# A nanobody against an FeS cluster biogenesis protein

This site posed a problem of mixed chemistry. It combined greasy leucine and phenylalanine side chains with exposed strand backbone and scattered charges, so a binder had to cover hydrocarbon without leaving buried polar groups unpaired. The target was an FeS cluster biogenesis domain-containing protein from Priestia koreensis. Every structure and every verdict on binding here came from computation, with no experiment behind it.

Target sequence: MMKVTERAANYVQALHQELGEEGFLRIRIKSECCNQYQYSFSLALSPQDGDVTEEISGITVLVNQADWRYMKDIKVDVVDGEFIVHNPHPLLSL

Starting nanobody: QVQLQESGGGLVQAGGSLRLSCAASGRTHNIILMGWFRQAPGKEREFVAAISRSGSYTKYVDSVKGRFTISRDNSKNTVYLEMNSLKPEDTAVYYCGAAGELPLGWIGLEDFEYWGQGTQVTVSS

A model of the two together, with the target as the first chain:
């Protein structure tokens, strides 16, 4: 089960206010480094075909279905304006 | 599909000003970010400035801060780049870009899906 901390949810909601746009938090696997995935984050205005959509802690998260099996149990946090992801599944176990 | 058309480039003396325009047409309802990149001869295309659809989020490369202002007019689907105190180093082809998602980090070329044809800005010394 994917988790989003209160800090991360508050950060995303503050971005909605600052940007004047309601949006979906898209999370992507960008690359692999040091036996871990590297992630990127964006705000999207709408889902795309093939997105898994999850409502968590009052925000909506989008993940491409092809990546979902690697990301379904991640914990997303924000500290000092930076996203931090904990993935309980080691890179080599999937 | 989105089409972008730049205008307003030209030749100007150092210290002068120009205003670039980028008109967007087509399926623009999904565009959240528009911006400007530039490419000098023999160099890579580099980020200059970006503005969100609402106009509340703007970002500039450090070398243009305080000299360039990005703005938009949503009634015309048009983004502007007001360039003041121009330097010879600002000489480049300026490209308008548009994106359907707002990156929450570094803004690079790969984040933009649509591009205009470019408009030449030449700053003479």
């Amino acid at each position: 089960m994917m988790k989003v901390t209160e800090r991360a949810a508050n950060y995303v909601q503050a971005l909605h206010q600052e940007l004047g746009e309601e949006g979906f938090l898209r999370i992507r696997i960008k690359s692999e480094c040091c036996n871990q995935y590297q992630y990127s984050f964006s705000l999207a205005l709408s889902p795309q075909d093939g997105d898994v959509t999850e409502e968590i802690s009052g925000i909506t998260v989008l993940v491409n279905q092809a990546d979902w099996r690697y990301m379904k149990d991640i914990k997303v946090d924000v500290v000092d304006g930076e996203f931090i992801v904990h993935n309980p599944h080691p890179l080599l176990s999937l | 599909q989105v089409q972008l058309q730049e205008s307003g480039g030209g030749l100007v003396q150092a210290g002068g000003s120009l205003r670039l325009s980028c008109a967007a047409s087509g399926r623009t309802h999904n565009i959240i970010l528009m911006g400007w990149f530039r490419q000098a001869p023999g160099k890579e295309r580099e980020f200059v400035a970006a503005i969100s659809r609402s106009g509340s989020y703007t970002k500039y490369v450090d070398s243009v801060k305080g000299r360039f202002t990005i703005s938009r007019d949503n009634s015309k689907n048009t983004v502007y780049l007001e360039m003041n105190s121009l330097k010879p180093e600002d000489t480049a082809v300026y490209y308008c870009g548009a994106a359907g998602e707002l990156p929450l980090g570094w803004i690079g070329l790969e984040d933009f899906e649509y591009w205009g044809q470019g408009t030449q800005v030449t700053v003479s010394s």

Numbering is sequential along each chain, with no antibody scheme, and all swaps were in the nanobody.

In the starting model, CDR3 ran along a target strand, its L102 and L104 pairing backbone to backbone with the target's L43 and F41. The nanobody's E101 formed salt bridges with target R26 and R28. CDR2 lay against target E18, L19 and E21, where a helix runs into a loop, and I32 of CDR1 rested on target L45.

## The helix end and its neighbours

Round 1 combined S56G, P103I and W106R, and outperformed the start in silico, becoming the running best. Glycine gave up the serine's hydrogen bonds to the backbone of target E18 and L19, but the nanobody's R53 gained one to L19, and its I32 now leaned on that leucine. Position 103 still only grazed the target, and 106 had no lasting contact before or after. The loops may have settled differently, though no single swap could be credited.

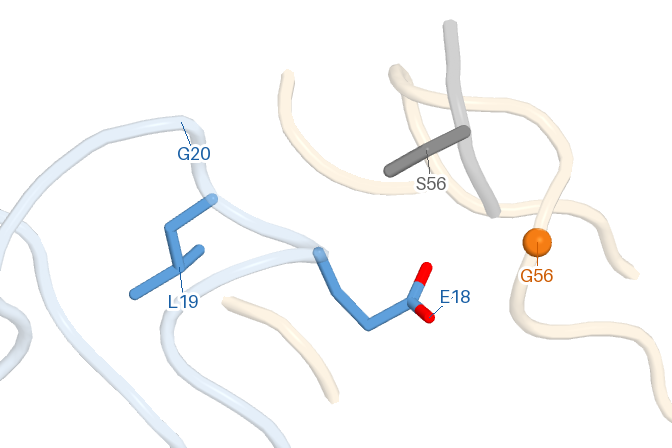
S56G beside target E18, L19 and G20, with the old side chain in gray, the new in orange and target residues in blue. Dashes in these pictures mark polar contacts in a single prediction; some don't hold up in repeat predictions, and the text doesn't count them.

Round 2 tried I32L and G56S, which performed about level with the running best and were dropped. Leucine covered target L19 and L45 as isoleucine had. The restored serine hydrogen-bonded to target E18, while the nanobody's Y57 lost its hold on that residue, perhaps an even trade.

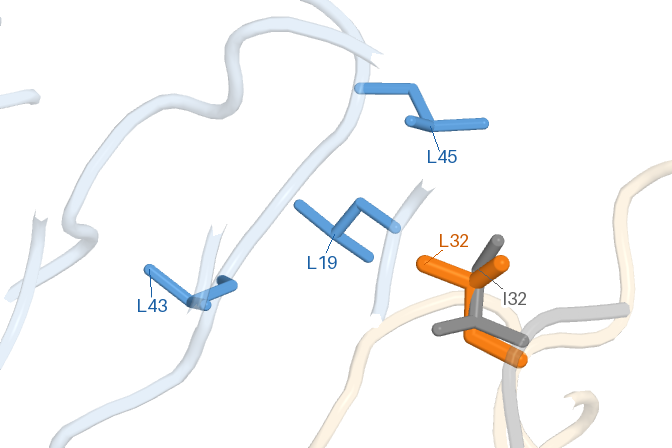
I32L with target L19, L43 and L45.

In round 3, S52E and I103V underperformed in silico. The nanobody's S52 had hydrogen-bonded to target E18, whereas glutamate put a negative charge near target E21. Repulsion was a plausible cause: although the nanobody's R53 regained a salt bridge with E21, contacts to target E18 and L19 disappeared. Valine at 103 remained as peripheral as isoleucine.

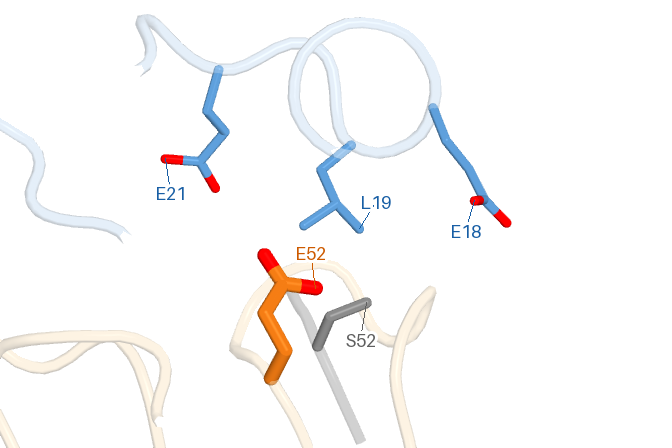
S52E near target E18, L19 and E21.

## CDR3 along the strand

Y57F, L102I and L104V came in round 4, and the design underperformed badly in silico. Both CDR3 positions kept their backbone pairing, but I102 lost side-chain contact with target L43 and turned to L19, while V104 traded target S42 for L43. F57 only brushed the helix that tyrosine had lain against. Branching next to the backbone may have spoiled the leucines' fit, though the tyrosine swap could share the blame.

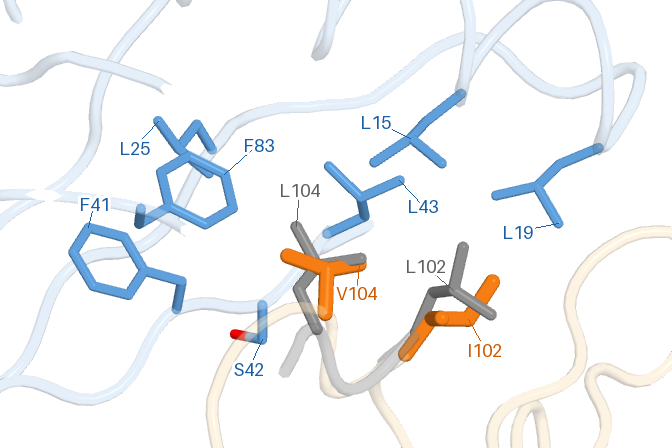
L104V and L102I among target L15, L19, F41, L43 and F83.

With G105T and G108E, round 5 outperformed the running best in silico and replaced it. Neither glycine had held a stable contact. T105 now sat against target S40 and F41 and hydrogen-bonded to the F41 backbone, while E108 came only fleetingly near target K30. Threonine, offering both a methyl and a hydroxyl to the strand edge, looked the likelier contributor, but the swaps were not separated.

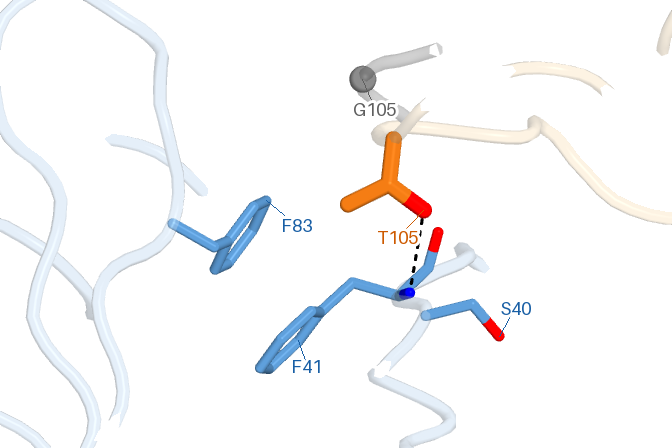
G105T with target S40, F41 and F83.

Round 6 brought L102K and T105H, which underperformed by a wide margin in silico. Lysine kept the backbone bond to target L43 but moved its side chain to L19, bringing a charge to a greasy surface. Histidine lost threonine's hold on target S40 and F41 and merely skimmed G81 and F83. Either change could have been costly.

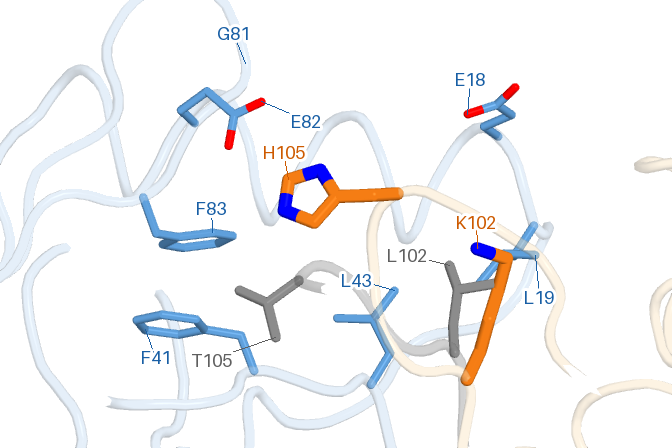
L102K and T105H with target L19, F41, L43, G81 and F83.

R53Y and I103P, in round 7, underperformed the running best in silico. Tyrosine lost the arginine's hydrogen bond to the target L19 backbone and hardly reached E21. Proline touched as little as isoleucine had, yet the nanobody's T105 lost its bond to target F41, and Y57 left target L15. Proline's constrained backbone may have shifted the loop.

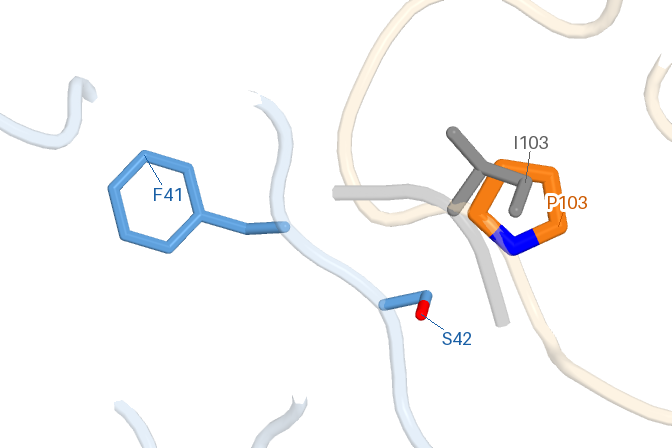
I103P beside target F41 and S42.

Round 8 paired Y57I with L102F, and it too underperformed in silico. I57 lay against target E18 and L19, without tyrosine's contact with L15 or its backbone bond to E18. The ring at 102 settled on target L19 instead of L43, suggesting that it could not occupy the leucine's place.

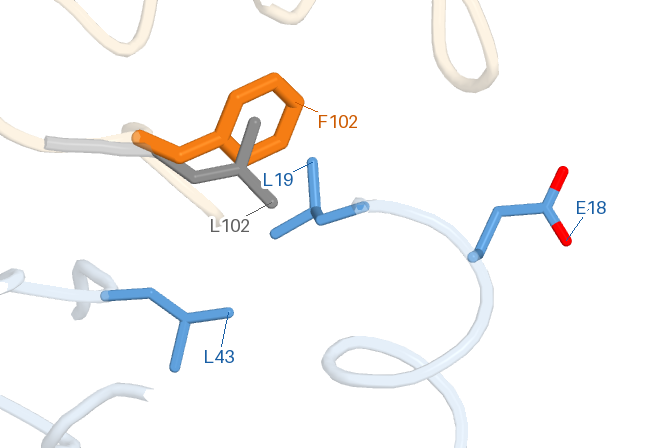
L102F with target E18, L19 and L43.

In round 9, the conservative pair L102M and L104I underperformed heavily in silico. Methionine retained target L43 and added L15 and E18, isoleucine touched the same residues as L104 had, and the backbone pairing survived. The contacts did not explain the loss, which may have reflected finer details of shape.

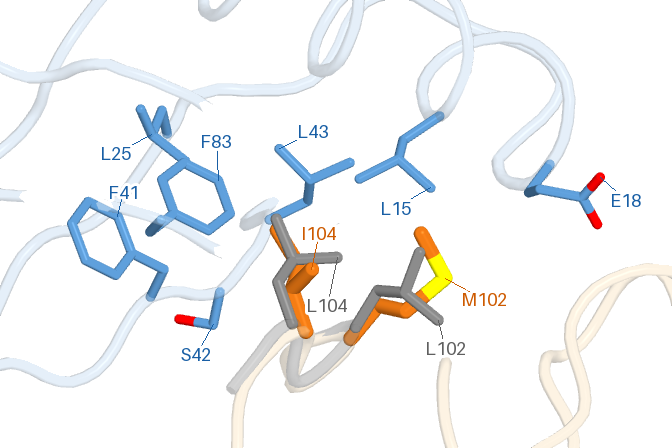
L104I and L102M among target L15, E18, F41, L43 and F83.

## Charged and polar partners around the core

Round 10 introduced L104F, T105D and E110W, and the in silico result was a large underperformance. F104 kept the leucine's partners, but the nanobody's L102 lost side-chain contact with target L43, and Y57 with L15, possibly from crowding. Aspartate bonded to target S40 and formed a salt bridge with K30 while giving up F41. Tryptophan lost E110's own bridge to K30, so that charge pair had only changed hands.

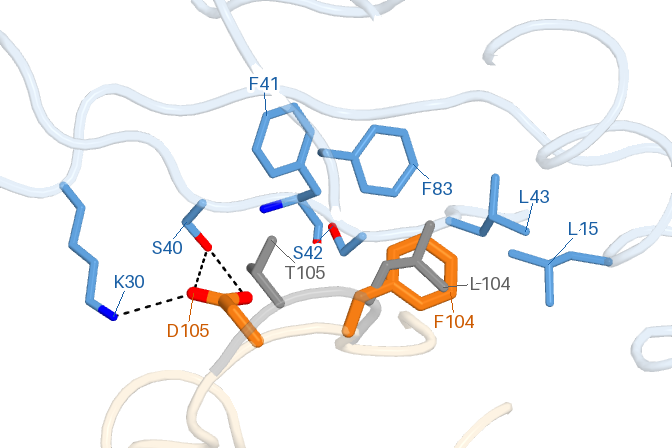
L104F and T105D with target L15, K30, S40, F41 and F83.

The swaps of round 11 were I32F, S54H and E101Y, which left the design severely underperforming in silico. Tyrosine kept target A44 and found a hydrogen bond to Q48, but forfeited the salt bridges with R26 and R28 and the bond to S42. Leaving those arginines without their acid seemed the most obvious cost. Meanwhile F32 exchanged target L19 for E21 and L43, and position 54 moved from target E18 to E21.

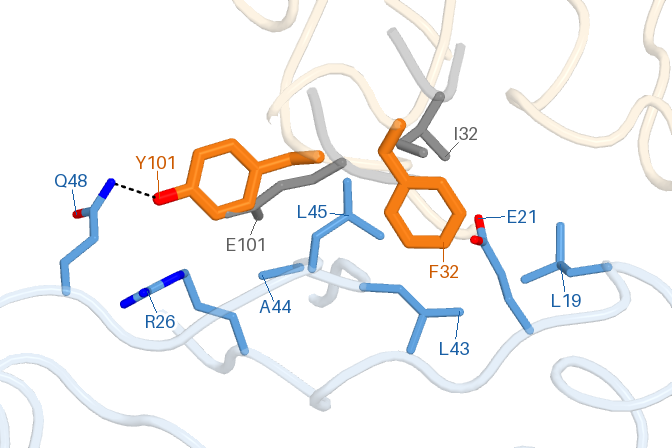
E101Y and I32F with target E21, R26, A44, L45 and Q48.

S52R, S54G and L104F made up round 12, another steep underperformance in silico. Both serines' hydrogen bonds to target E18 vanished, with arginine lying against L19 and glycine making no sustained contact. F104 additionally reached target L25, but the nanobody's Y57 again lost L15. Both designs with this ring had fared poorly, consistent with excess bulk, although it was never tested alone.

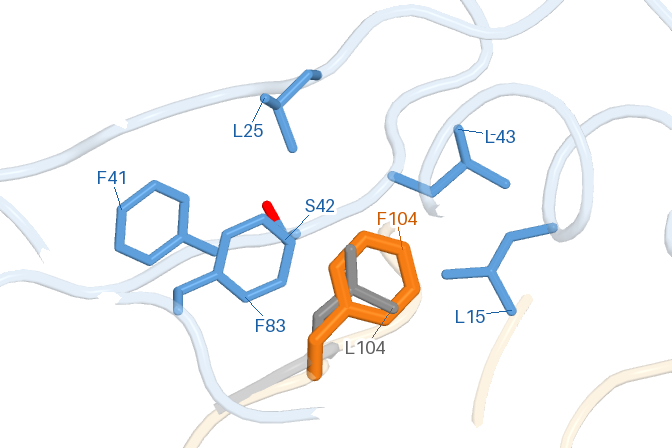
L104F among target L15, L25, F41, L43 and F83.

## CDR1, CDR2 and the rim

Round 13, with I32V, S52A and R53I, made no appreciable difference in silico and was not kept. Valine still covered target L19 and L45. Alanine touched target E18 without the serine's hydrogen bond, and isoleucine lost the arginine's bond to L19. These polar contacts appeared dispensable.

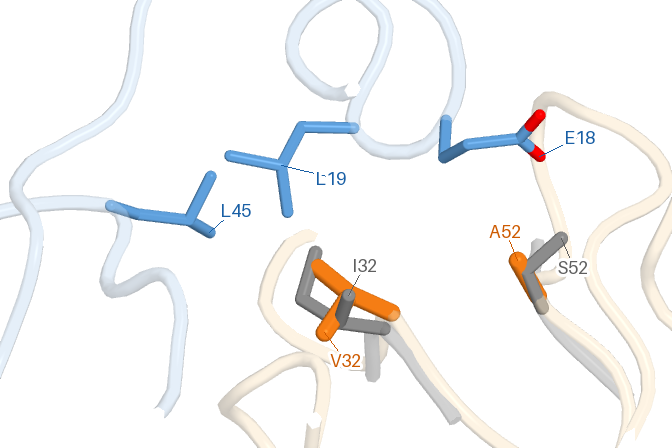
I32V and S52A with target E18, L19 and L45.

For round 14, S52G and E110D roughly matched the running best in silico, which stayed in place. The hydrogen bond to target E18 and the salt bridge to target K30 both went. Such rim interactions compete with water, which may explain why so little changed.

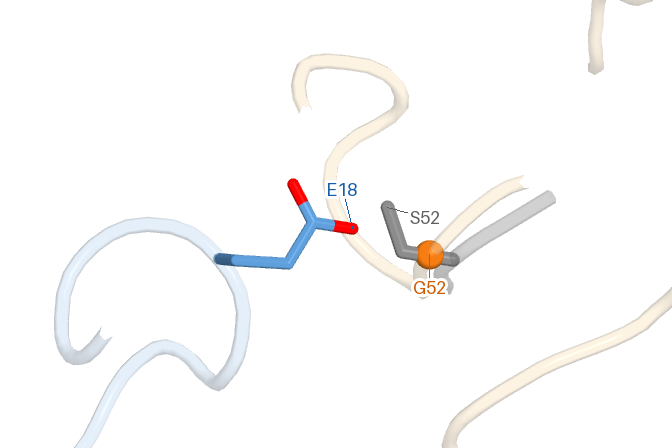
S52G beside target E18.

Round 15 combined I32L, S52G and S54R, outperformed the running best in silico and was carried forward. L32 kept target L45 but left L19. Positions 52 and 54 both released target E18, and R54 lay against G20 with no salt bridge. The nanobody's T105 gained contact with target F83, while E101 nestled less closely against R26. Since I32L and S52G had appeared in neutral rounds, S54R or the combination was the likely source of the gain.

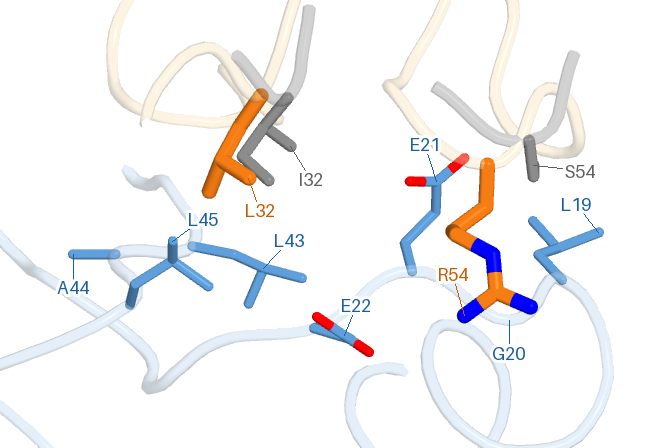
S54R and I32L with target L19, G20, E21 and L45.

In round 16, G56D, L102F and I103A underperformed sharply in silico. F102 again exchanged side-chain contact with target L43 for L19, and the nanobody's T105 lost both its bond to target F41 and its contact with F83. A103 stayed peripheral, while D56 brought an acid to the fringe of target E18, where glycine had made no contact.

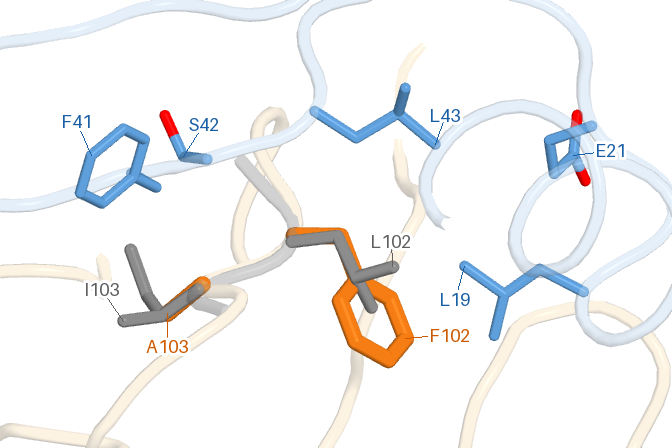
L102F and I103A with target L19, F41, S42 and L43.

## What the target wants

The round 15 design was the best overall, far outperforming the start in silico with a confidently predicted interface. It carried I32L, S52G, S54R, S56G, P103I, G105T, W106R and G108E.

Final nanobody: QVQLQESGGGLVQAGGSLRLSCAASGRTHNILLMGWFRQAPGKEREFVAAIGRRGGYTKYVDSVKGRFTISRDNSKNTVYLEMNSLKPEDTAVYYCGAAGELILTRIELEDFEYWGQGTQVTVSS

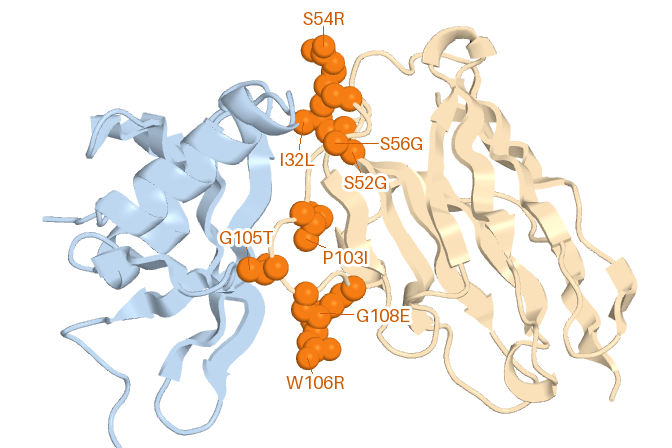
The final complex, with the target in pale blue, the nanobody in pale orange and side chains that differ from the start as orange spheres.

The predictions favored a CDR3 paired with the backbone of target F41 and L43, with leucine at 102 against L43 and leucine at 104 among L15, F41, L43 and F83. They also favored glutamate at 101 for target R26, R28 and S42, threonine at 105 for the F41 backbone, and tyrosine at 57 against L15. The rim was more forgiving, accepting an aliphatic residue at 32 over target L45, a small one at 52 and arginine at 54 against target G20.

The predictions argued against replacing either CDR3 leucine, even conservatively, removing the acid at 101, putting histidine or aspartate at 105, or adding acids near target E18 and E21. All those swaps came in combinations, so their individual effects on predicted binding remained inferences.